The starting design is a 118-residue nanobody that sits against a largely helical face of the bacterial ribonuclease VapC, using all three CDR loops and part of its framework.

Target sequence: MLKYMLDTNIAIYVIKLRPIEILDNFNRHTEMMCISTITYAELQHGIEKSSRPDHNRRQVEDFVSRLEILDYGAKAAAHYGDIRAVLEREGQIISVNELHIAAHARSEGLVVVTNNVREFGRVPGLRVEDWVAPARL

Starting nanobody: EVQLVESGGRLVRTGGSLRLSCAASGSTFEIDVMGWFRQAPGKEREVVALIIEDLDLTWHADFVKGRFTISRDNAKNTVYLQMNSLKPEDTAVYYCAAHDDELNVFYWGQGTQVTVSS

The two are predicted to dock like this:
């Protein structure tokens, strides 16, 4: 059963830091994790922009072979409209791609895994976790 | 083959600051991640901070957040660790590390000793 949606930044950390065992949570929860097609599009942009596209493509393809990619659809789009309207009324800003990921995760009842807790935490009704987070103060 | 040379470790007092440097040379094209690890006497080696080469993303261990900052000078192919508000528990040998994901190989420097006294 899927429980976690990784944001793009966390996906990149998992892709690049997998040989370093600091990300134990990812290894334990692999079968419960997914990414949005929004994140997949950002990863594809990163590949094509990079100085080593063939190398980076192999890393990304290996990573995505082990988790689910969820299509961003009409249900997610409805959540996007609601979240965007709420944040605009409150005078708060979140980046466009992060807003789509938040909407997608909320529409699926998933927990967002991110190191940008401040921005995602502004989204009503969204659970957020940081698996590479600082220790509690 | 990649060679890593650390410098900057020394004795400092509690509350002091120190900057470590790691110069990388050799076949560095394939390096995805560079960073700093440390090992105190009788303890296992632990990651301190990392920098992801292609994406300019950094990560810092919880025990150093707000005190240590990893950075990179692309022109010099050098990675730095700025260490502020040093504590006696920061005493350790600090190792520079680089990972080549294509070969799945870690390269390590010889280490530089940091000692923080009362």
């Amino acid at each position: 059963m899927l429980k976690y949606m990784l944001d793009t930044n966390i996906a990149i950390y998992v892709i690049k830091l997998r040989p370093i065992e600091i990300l134990d949570n990812f290894n334990r929860h692999t079968e419960m994790m997914c990414i949005s097609t929004i994140t997949y599009a950002e990863l594809q942009h990163g590949i094509e922009k990079s100085s080593r596209p063939d190398h980076n493509r192999r890393q990304v393809e290996d990573f995505v072979s082990r988790l689910e990619i969820l299509d961003y659809g009409a249900k997610a789009a409805a959540h996007y409209g609601d979240i965007r309207a709420v944040l605009e009324r409150e005078g708060q800003i979140i980046s466009v791609n992060e807003l789509h990921i938040a909407a997608h995760a909320r529409s699926e009842g998933l927990v967002v895994v991110t190191n940008n807790v401040r921005e995602f935490g502004r989204v009503p009704g969204l659970r957020v976790e940081d698996w590479v987070a600082p220790a509690r103060l | 083959e990649v060679q890593l040379v650390e410098s900057g470790g020394r004795l400092v007092r509690t509350g002091g600051s120190l900057r470590l440097s790691c110069a990388a040379s050799g076949s560095t094209f394939e390096i995805d991640v560079m960073g700093w690890f440390r090992q105190a006497p009788g303890k296992e080696r632990e990651v301190v901070a990392l920098i992801i080469e292609d994406l300019d993303l950094t990560w810092h261990a919880d025990f150093v957040k707000g005190r240590f900052t990893i950075s990179r000078d692309n022109a010099k192919n050098t990675v730095y660790l700025q260490m502020n508000s040093l504590k006696p528990e920061d005493t350790a040998v600090y190792y520079c590390a680089a990972h080549d994901d294509e070969l799945n190989v870690f390269y390590w420097g010889q280490g530089t000793q940091v000692t923080v006294s009362s």

Residues are numbered sequentially along each chain, not by an antibody scheme. All structures and effects on binding are computed predictions, presumably reasonable but never measured.

The binder's CDR2 lays hydrophobic side chains over the target's Ile12, Tyr13, Lys16 and Leu17. CDR1 holds the target's Arg52, while CDR3 reaches Pro19 and Ile20 in a target loop and His55, Arg58 and Gln59 on a target helix.

## Step 1: Asp54Ala, Leu55Val, Glu102Gln

In CDR2, Asp54 forms a salt bridge with target Arg52 and a hydrogen bond with target Asn56, and Leu55 rests on target Ile12. Glu102 in CDR3 bonds to the target's His55 and Arg58. The variant with all three swapped scores below the start.

It cannot be placed confidently on the target. Losing salt bridges, shortening the leucine or both could be responsible.

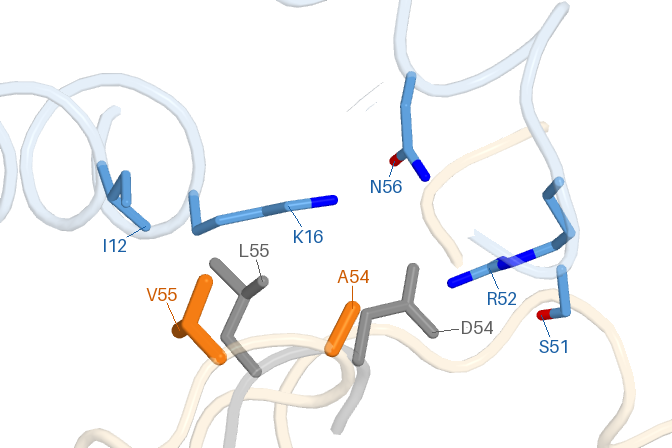
Asp54Ala and Leu55Val are overlaid on the earlier pose, with old side chains gray, new ones orange, and target Ile12, Lys16, Arg52 and Asn56 blue. Dashes in these pictures mark polar contacts in a single prediction; a bond that most other predictions lack is treated as absent in the text.

## Step 2: Phe29Asp

Phe29 in CDR1 lies against target Arg52 and hydrogen-bonds to it through the backbone. Aspartate here makes a poorer predicted binder, so the start remains the running best.

No reliable pose emerges to explain why. Putting an acid near an arginine is evidently no guarantee of a useful pairing.

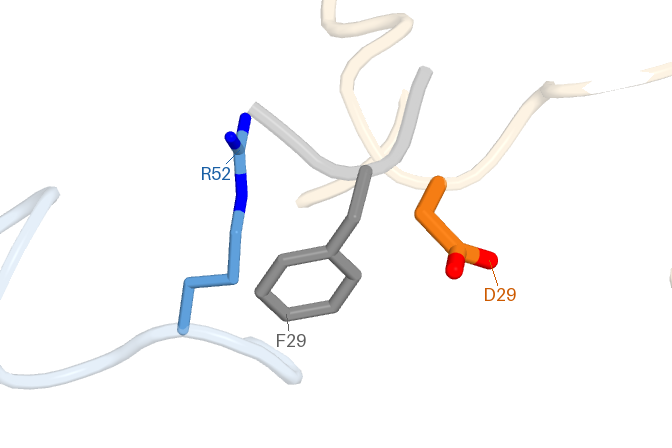
Phe29Asp is shown beside target Arg52.

## Step 3: Phe29Ser, Leu55Phe, Glu102Val

These swaps replace the ring on target Arg52, the leucine on target Ile12 and the acid paired with target His55 and Arg58. The variant scores far above the start and becomes the running best.

Ser29 and Val102 only graze the target. Phe55, however, reaches beyond Ile12 to the target's Lys16, Gly46 and Asn56. Elsewhere, binder Ile52 gains target Leu17, binder Asp54 bonds to the backbone of target Ser51, and binder Asp56 pairs with target Lys49. A ring filling space between helices is a plausible cause, though this step cannot separate the swaps.

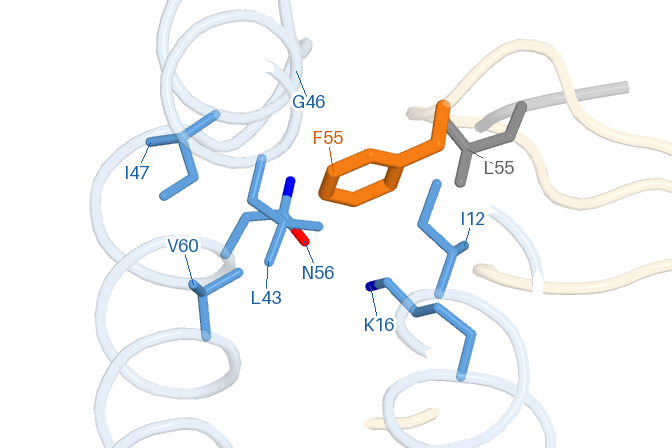
Leu55Phe is shown among target Ile12, Lys16, Leu43, Gly46, Asn56 and Val60.

## Step 4: Ile52Val, Leu57Phe, Phe106Tyr

In CDR2, Ile52 covers target Tyr13, Lys16 and Leu17, and Leu57 covers target Asn9, Ile12 and Tyr13. Phe106 in CDR3 meets target Pro19 and Ile20. Together the swaps are predicted to diminish binding greatly.

Val52 loses target Tyr13, Phe57 finds no new partner, and Tyr106 shifts to target Leu137. The binder's Asp54 also loses its bridge to target Arg52, and its Thr58 a backbone bond to target Tyr13. Individually conservative changes seem to add up to a disturbed fit.

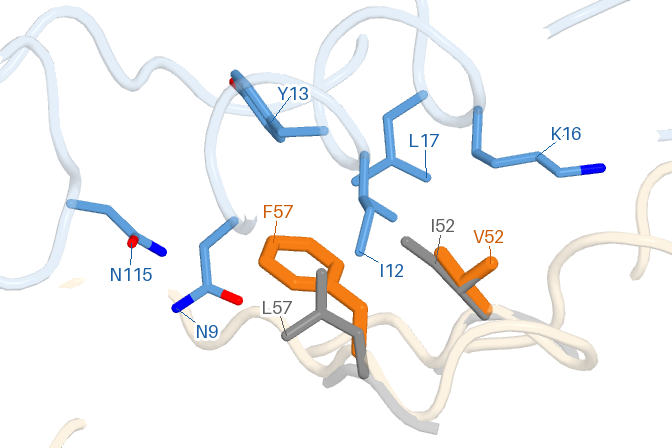
Leu57Phe and Ile52Val are shown with target Asn9, Ile12, Tyr13, Lys16 and Leu17.

## Step 5: Glu30Gly, Val33Ala, Asp56Gly

Glu30 in CDR1 and Asp56 in CDR2 form salt bridges with target Arg52 and Lys49, respectively, while Val33 in CDR1 touches target Leu17. Trimming all three gives a poorer predicted binder than the running best.

The small replacements make little or no contact, and binder Asp101 loses its bridge to target Lys16. Lost charge pairing, thinner packing and the flexibility of glycine may each contribute.

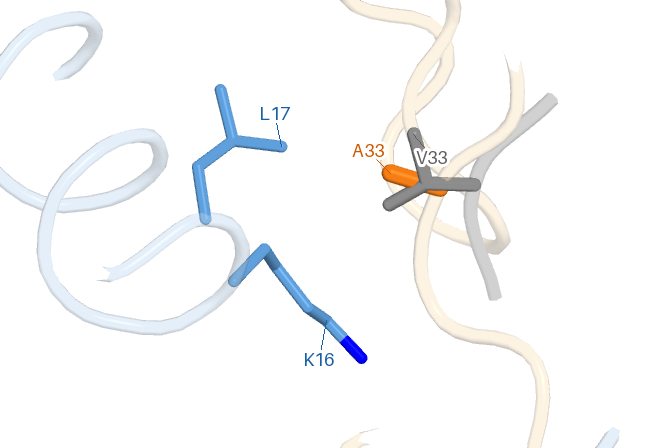
Val33Ala is shown near target Lys16 and Leu17.

## Step 6: Ile52Gln, Phe55Leu, Asp101Asn

The binder's Ile52 and Phe55 both press on the target helix carrying Lys16. Asp101 in CDR3 bridges to target Lys16 and Arg52 and hydrogen-bonds to target His55 and Gln59. The variant scores far below the running best.

Its placement is uncertain. Hydrophobic bulk and a well-connected charge disappear together, and either loss might explain the result.

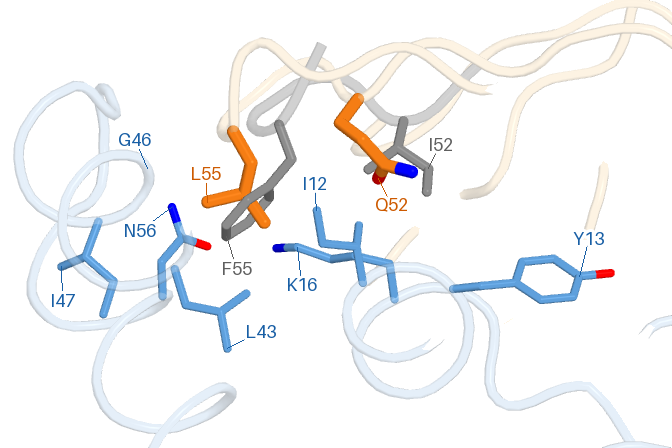
Phe55Leu and Ile52Gln are shown with target Ile12, Tyr13, Lys16, Gly46 and Asn56.

## Step 7: Val33Pro

Val33 in CDR1 leans on target Leu17. Swapping it alone for proline is predicted to boost binding, and this variant becomes the running best.

Pro33 keeps the same partner. Its neighbor Asp32 gains packing and a salt bridge with target Lys16, and binder Glu30 adds a backbone bond to target Arg52, although binder Asp54 lets go of target Ser51. Proline restricts the backbone and probably steadies CDR1 in a shape that presents its acids well.

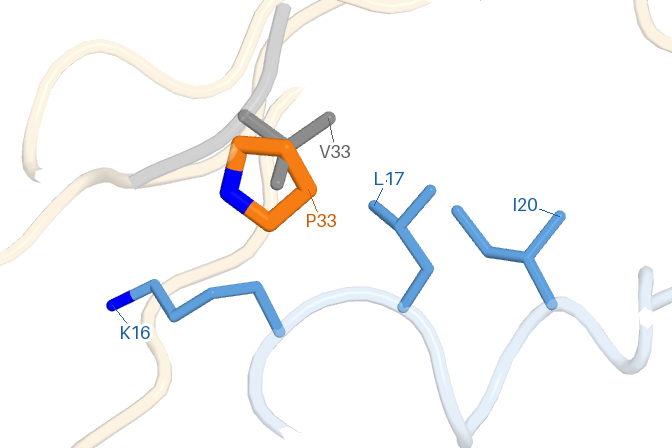
Val33Pro is shown with target Lys16, Leu17 and Ile20.

## Step 8: Ser29Tyr, Leu50His, Phe106Tyr

Binder Ser29 brushes target Arg52. Leu50 in CDR2 sits on target Leu17 and Ile20, and Phe106 in CDR3 on target Pro19, Ile20 and Leu137. The variant is a much poorer predicted binder.

Tyr29 adds little contact, while His50 and Tyr106 both leave target Ile20. Tyr106 gains a bond to the backbone of target Leu17, but binder Asp32 and Thr58 lose their holds. Added polarity probably suits this hydrophobic patch badly, although no swap is isolated.

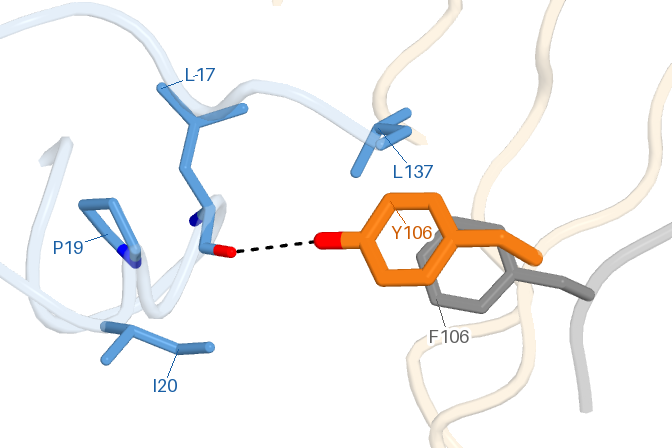
Phe106Tyr is shown with target Leu17, Pro19, Ile20 and Leu137.

## Step 9: Val102Asp

Val102 in CDR3 makes only glancing contact with target Arg52 and His55. With aspartate there, the design scores below the running best.

Asp102 skims target His55 and forms no salt bridge, while binder Glu30 loses its bridge to target Arg52. An unpaired acid may upset the charge network nearby.

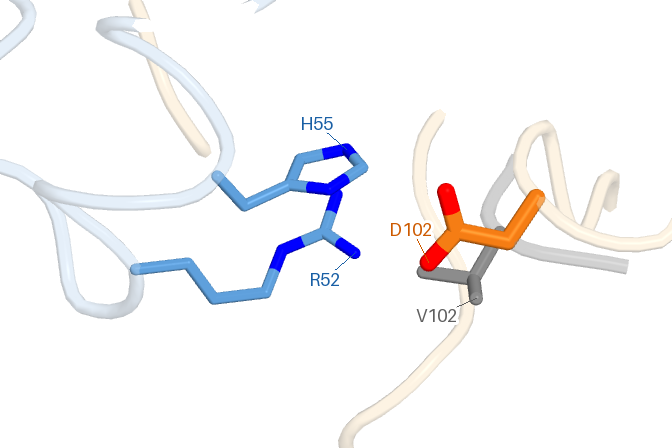
Val102Asp is shown beside target Arg52 and His55.

## Step 10: Asp32Glu, Phe55Lys, Asp56Tyr

The binder's Asp32 and Asp56 pair with target Lys16 and Lys49. Its Phe55 now occupies a pocket lined by target Ile12, Lys16, Leu43, Gly46, Asn56 and Val60. The swaps are predicted to diminish binding sharply.

No dependable pose is found. Lysine would be costly to bury in a mostly nonpolar pocket, but the altered acids could matter too.

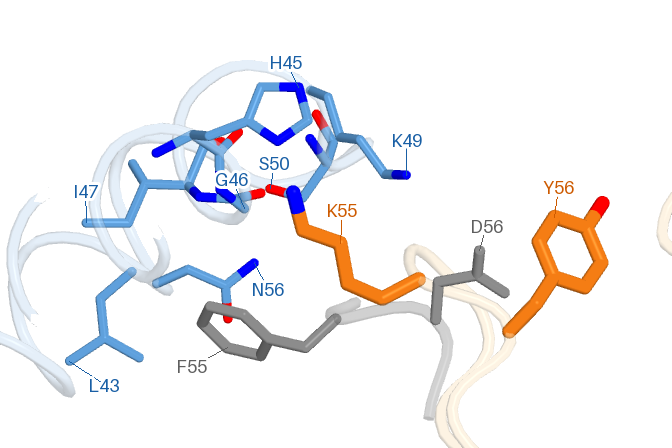
Phe55Lys and Asp56Tyr are overlaid on the earlier pose near target Leu43, Gly46, Lys49 and Asn56.

## Step 11: Ser29Phe, Pro33Asn, Asp56Ile

On the binder, Ser29 scarcely reaches target Arg52, Pro33 rests on target Leu17, and Asp56 bridges to target Lys49. This combination scores far below the running best.

Phe29 finds no lasting partner, and Ile56 replaces the salt bridge with simple packing. Asn33 bonds to the backbone of target Lys16, yet binder Leu50 and Ile52 lose target Ile20 and Tyr13, respectively. The new contacts apparently cannot offset the lost rigidity, charge pairing or hydrophobic fit.

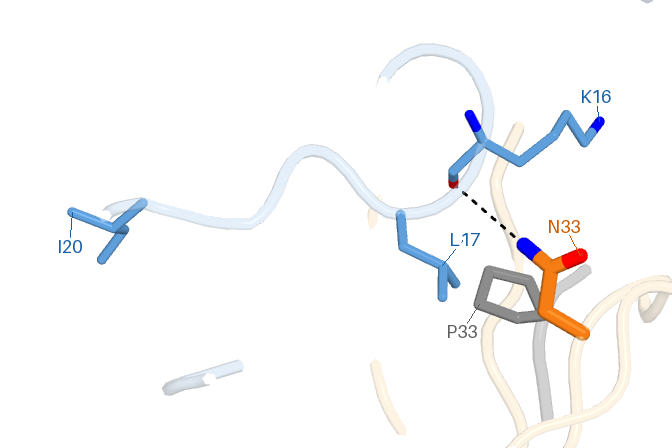
Pro33Asn is shown with target Lys16, Leu17 and Ile20.

## Step 12: Asp54Asn, Leu57Phe, Thr58Val

All three positions lie in CDR2. Asp54 bridges to target Lys16 and Arg52, Leu57 covers target Asn9, Ile12 and Tyr13, and the Thr58 backbone bonds to that tyrosine. The result is a far poorer predicted binder.

Asn54 merely rests on target Ser50, Phe57 keeps the leucine's partners, and Val58 loses steady contact. Binder Ile52 and Trp59 also come off target Tyr13, suggesting that the loop is partly unseated.

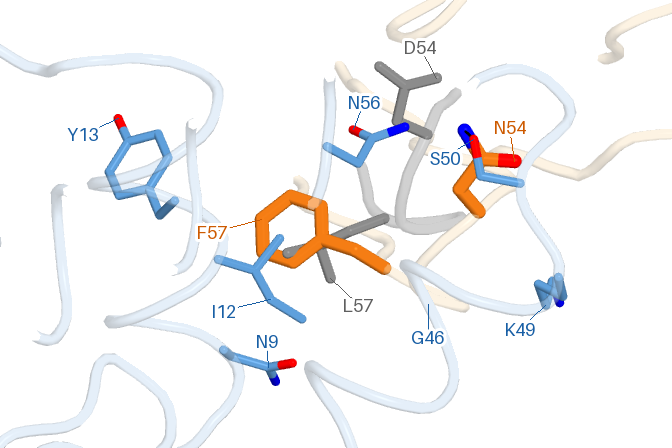
Asp54Asn and Leu57Phe are shown with target Asn9, Ile12, Tyr13, Ser50 and Asn56.

## Step 13: Phe55Leu

Binder Phe55 fills the pocket between target Ile12, Leu43, Gly46 and Val60. Restoring the original leucine is predicted to diminish binding greatly.

The variant has no well-defined placement. This single swap shows how much the running best depends on the ring, probably because leucine cannot fill the same space.

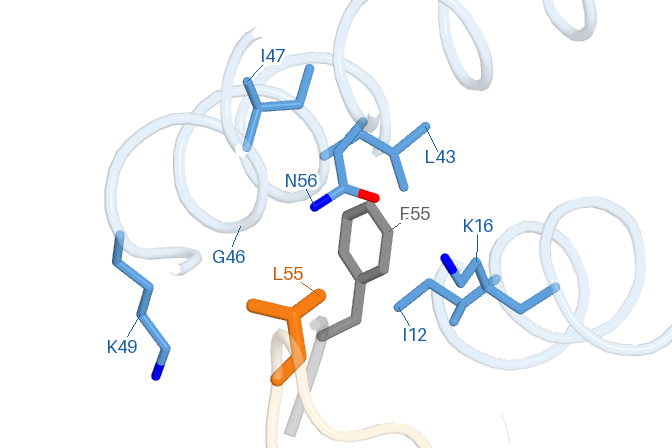
Phe55Leu is overlaid on the earlier pose among target Ile12, Lys16, Leu43, Gly46 and Asn56.

## Step 14: Ile52Val

Binder Ile52 spans target Ile12, Tyr13, Lys16 and Leu17. The valine variant, one carbon shorter, scores below the running best.

Of those target residues, Val52 retains only Lys16 and Leu17. Isoleucine's extra reach appears necessary to cover both turns of the helix.

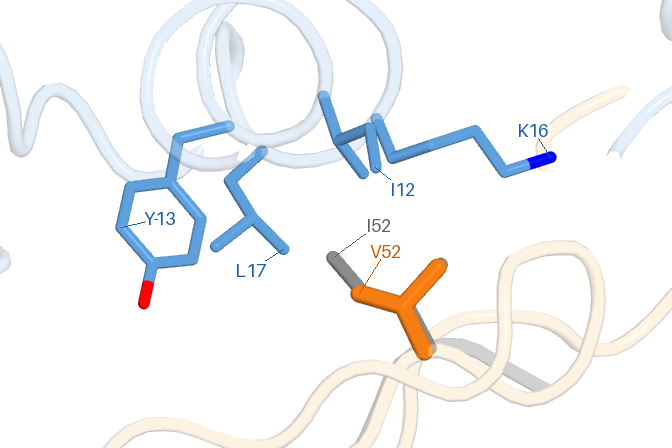
Ile52Val is shown against target Ile12, Tyr13, Lys16 and Leu17.

## Step 15: Glu30Asn

Glu30 in CDR1 holds target Arg52 by a salt bridge and a backbone hydrogen bond. The asparagine variant scores about level with the running best and is not carried forward.

Asn30 hardly meets the arginine. The bridge may be dispensable because binder Asp54 and Asp101 also pair with that residue.

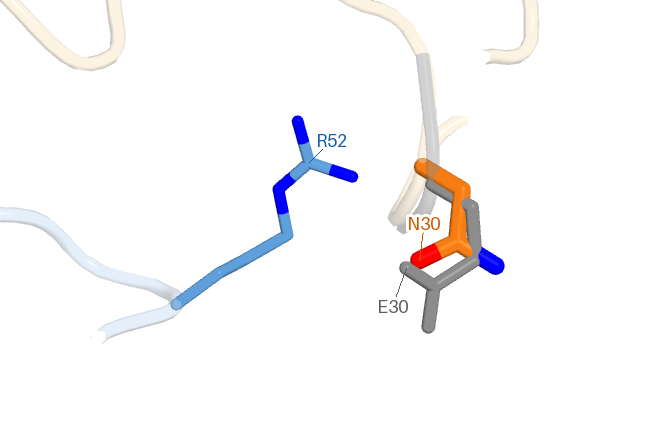
Glu30Asn is shown beside target Arg52.

## What the target wants

The best design overall comes from step 7. It carries Phe29Ser, Val33Pro, Leu55Phe and Glu102Val and is a far better predicted binder than the start, with a confidently modelled interface.

Final nanobody: EVQLVESGGRLVRTGGSLRLSCAASGSTSEIDPMGWFRQAPGKEREVVALIIEDFDLTWHADFVKGRFTISRDNAKNTVYLQMNSLKPEDTAVYYCAAHDDVLNVFYWGQGTQVTVSS

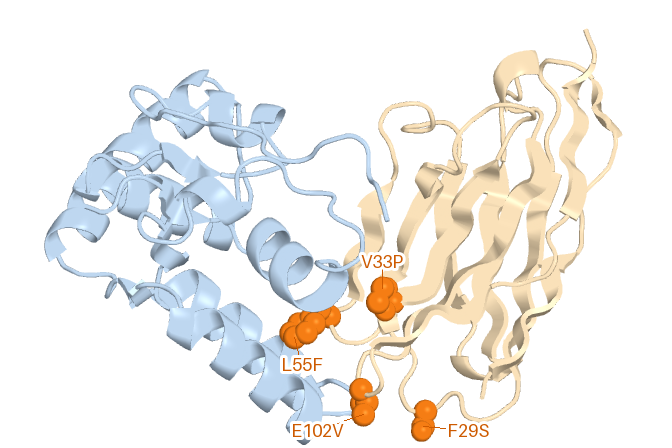
The whole final complex is shown with the target pale blue, the binder pale orange and the side chains that differ from the start as orange spheres.

The predictions favor a closely fitted hydrophobic center on the binder. Single swaps support phenylalanine at 55 for the pocket between helices, isoleucine at 52 for reach, and proline at 33, probably for loop shape. Combined swaps suggest, less firmly, keeping Leu50 and Phe106 on target Ile20, and Leu57 and the Thr58 backbone on target Tyr13.

Around that center, they favor binder aspartates at 32, 54, 56 and 101, facing the target's Lys16, Lys49 and Arg52, while position 30 tolerates a neutral asparagine. They argue against shrinking the central side chains, adding polarity to the hydrophobic patch, and placing aspartate at 29 or 102 merely because a positive target residue lies nearby.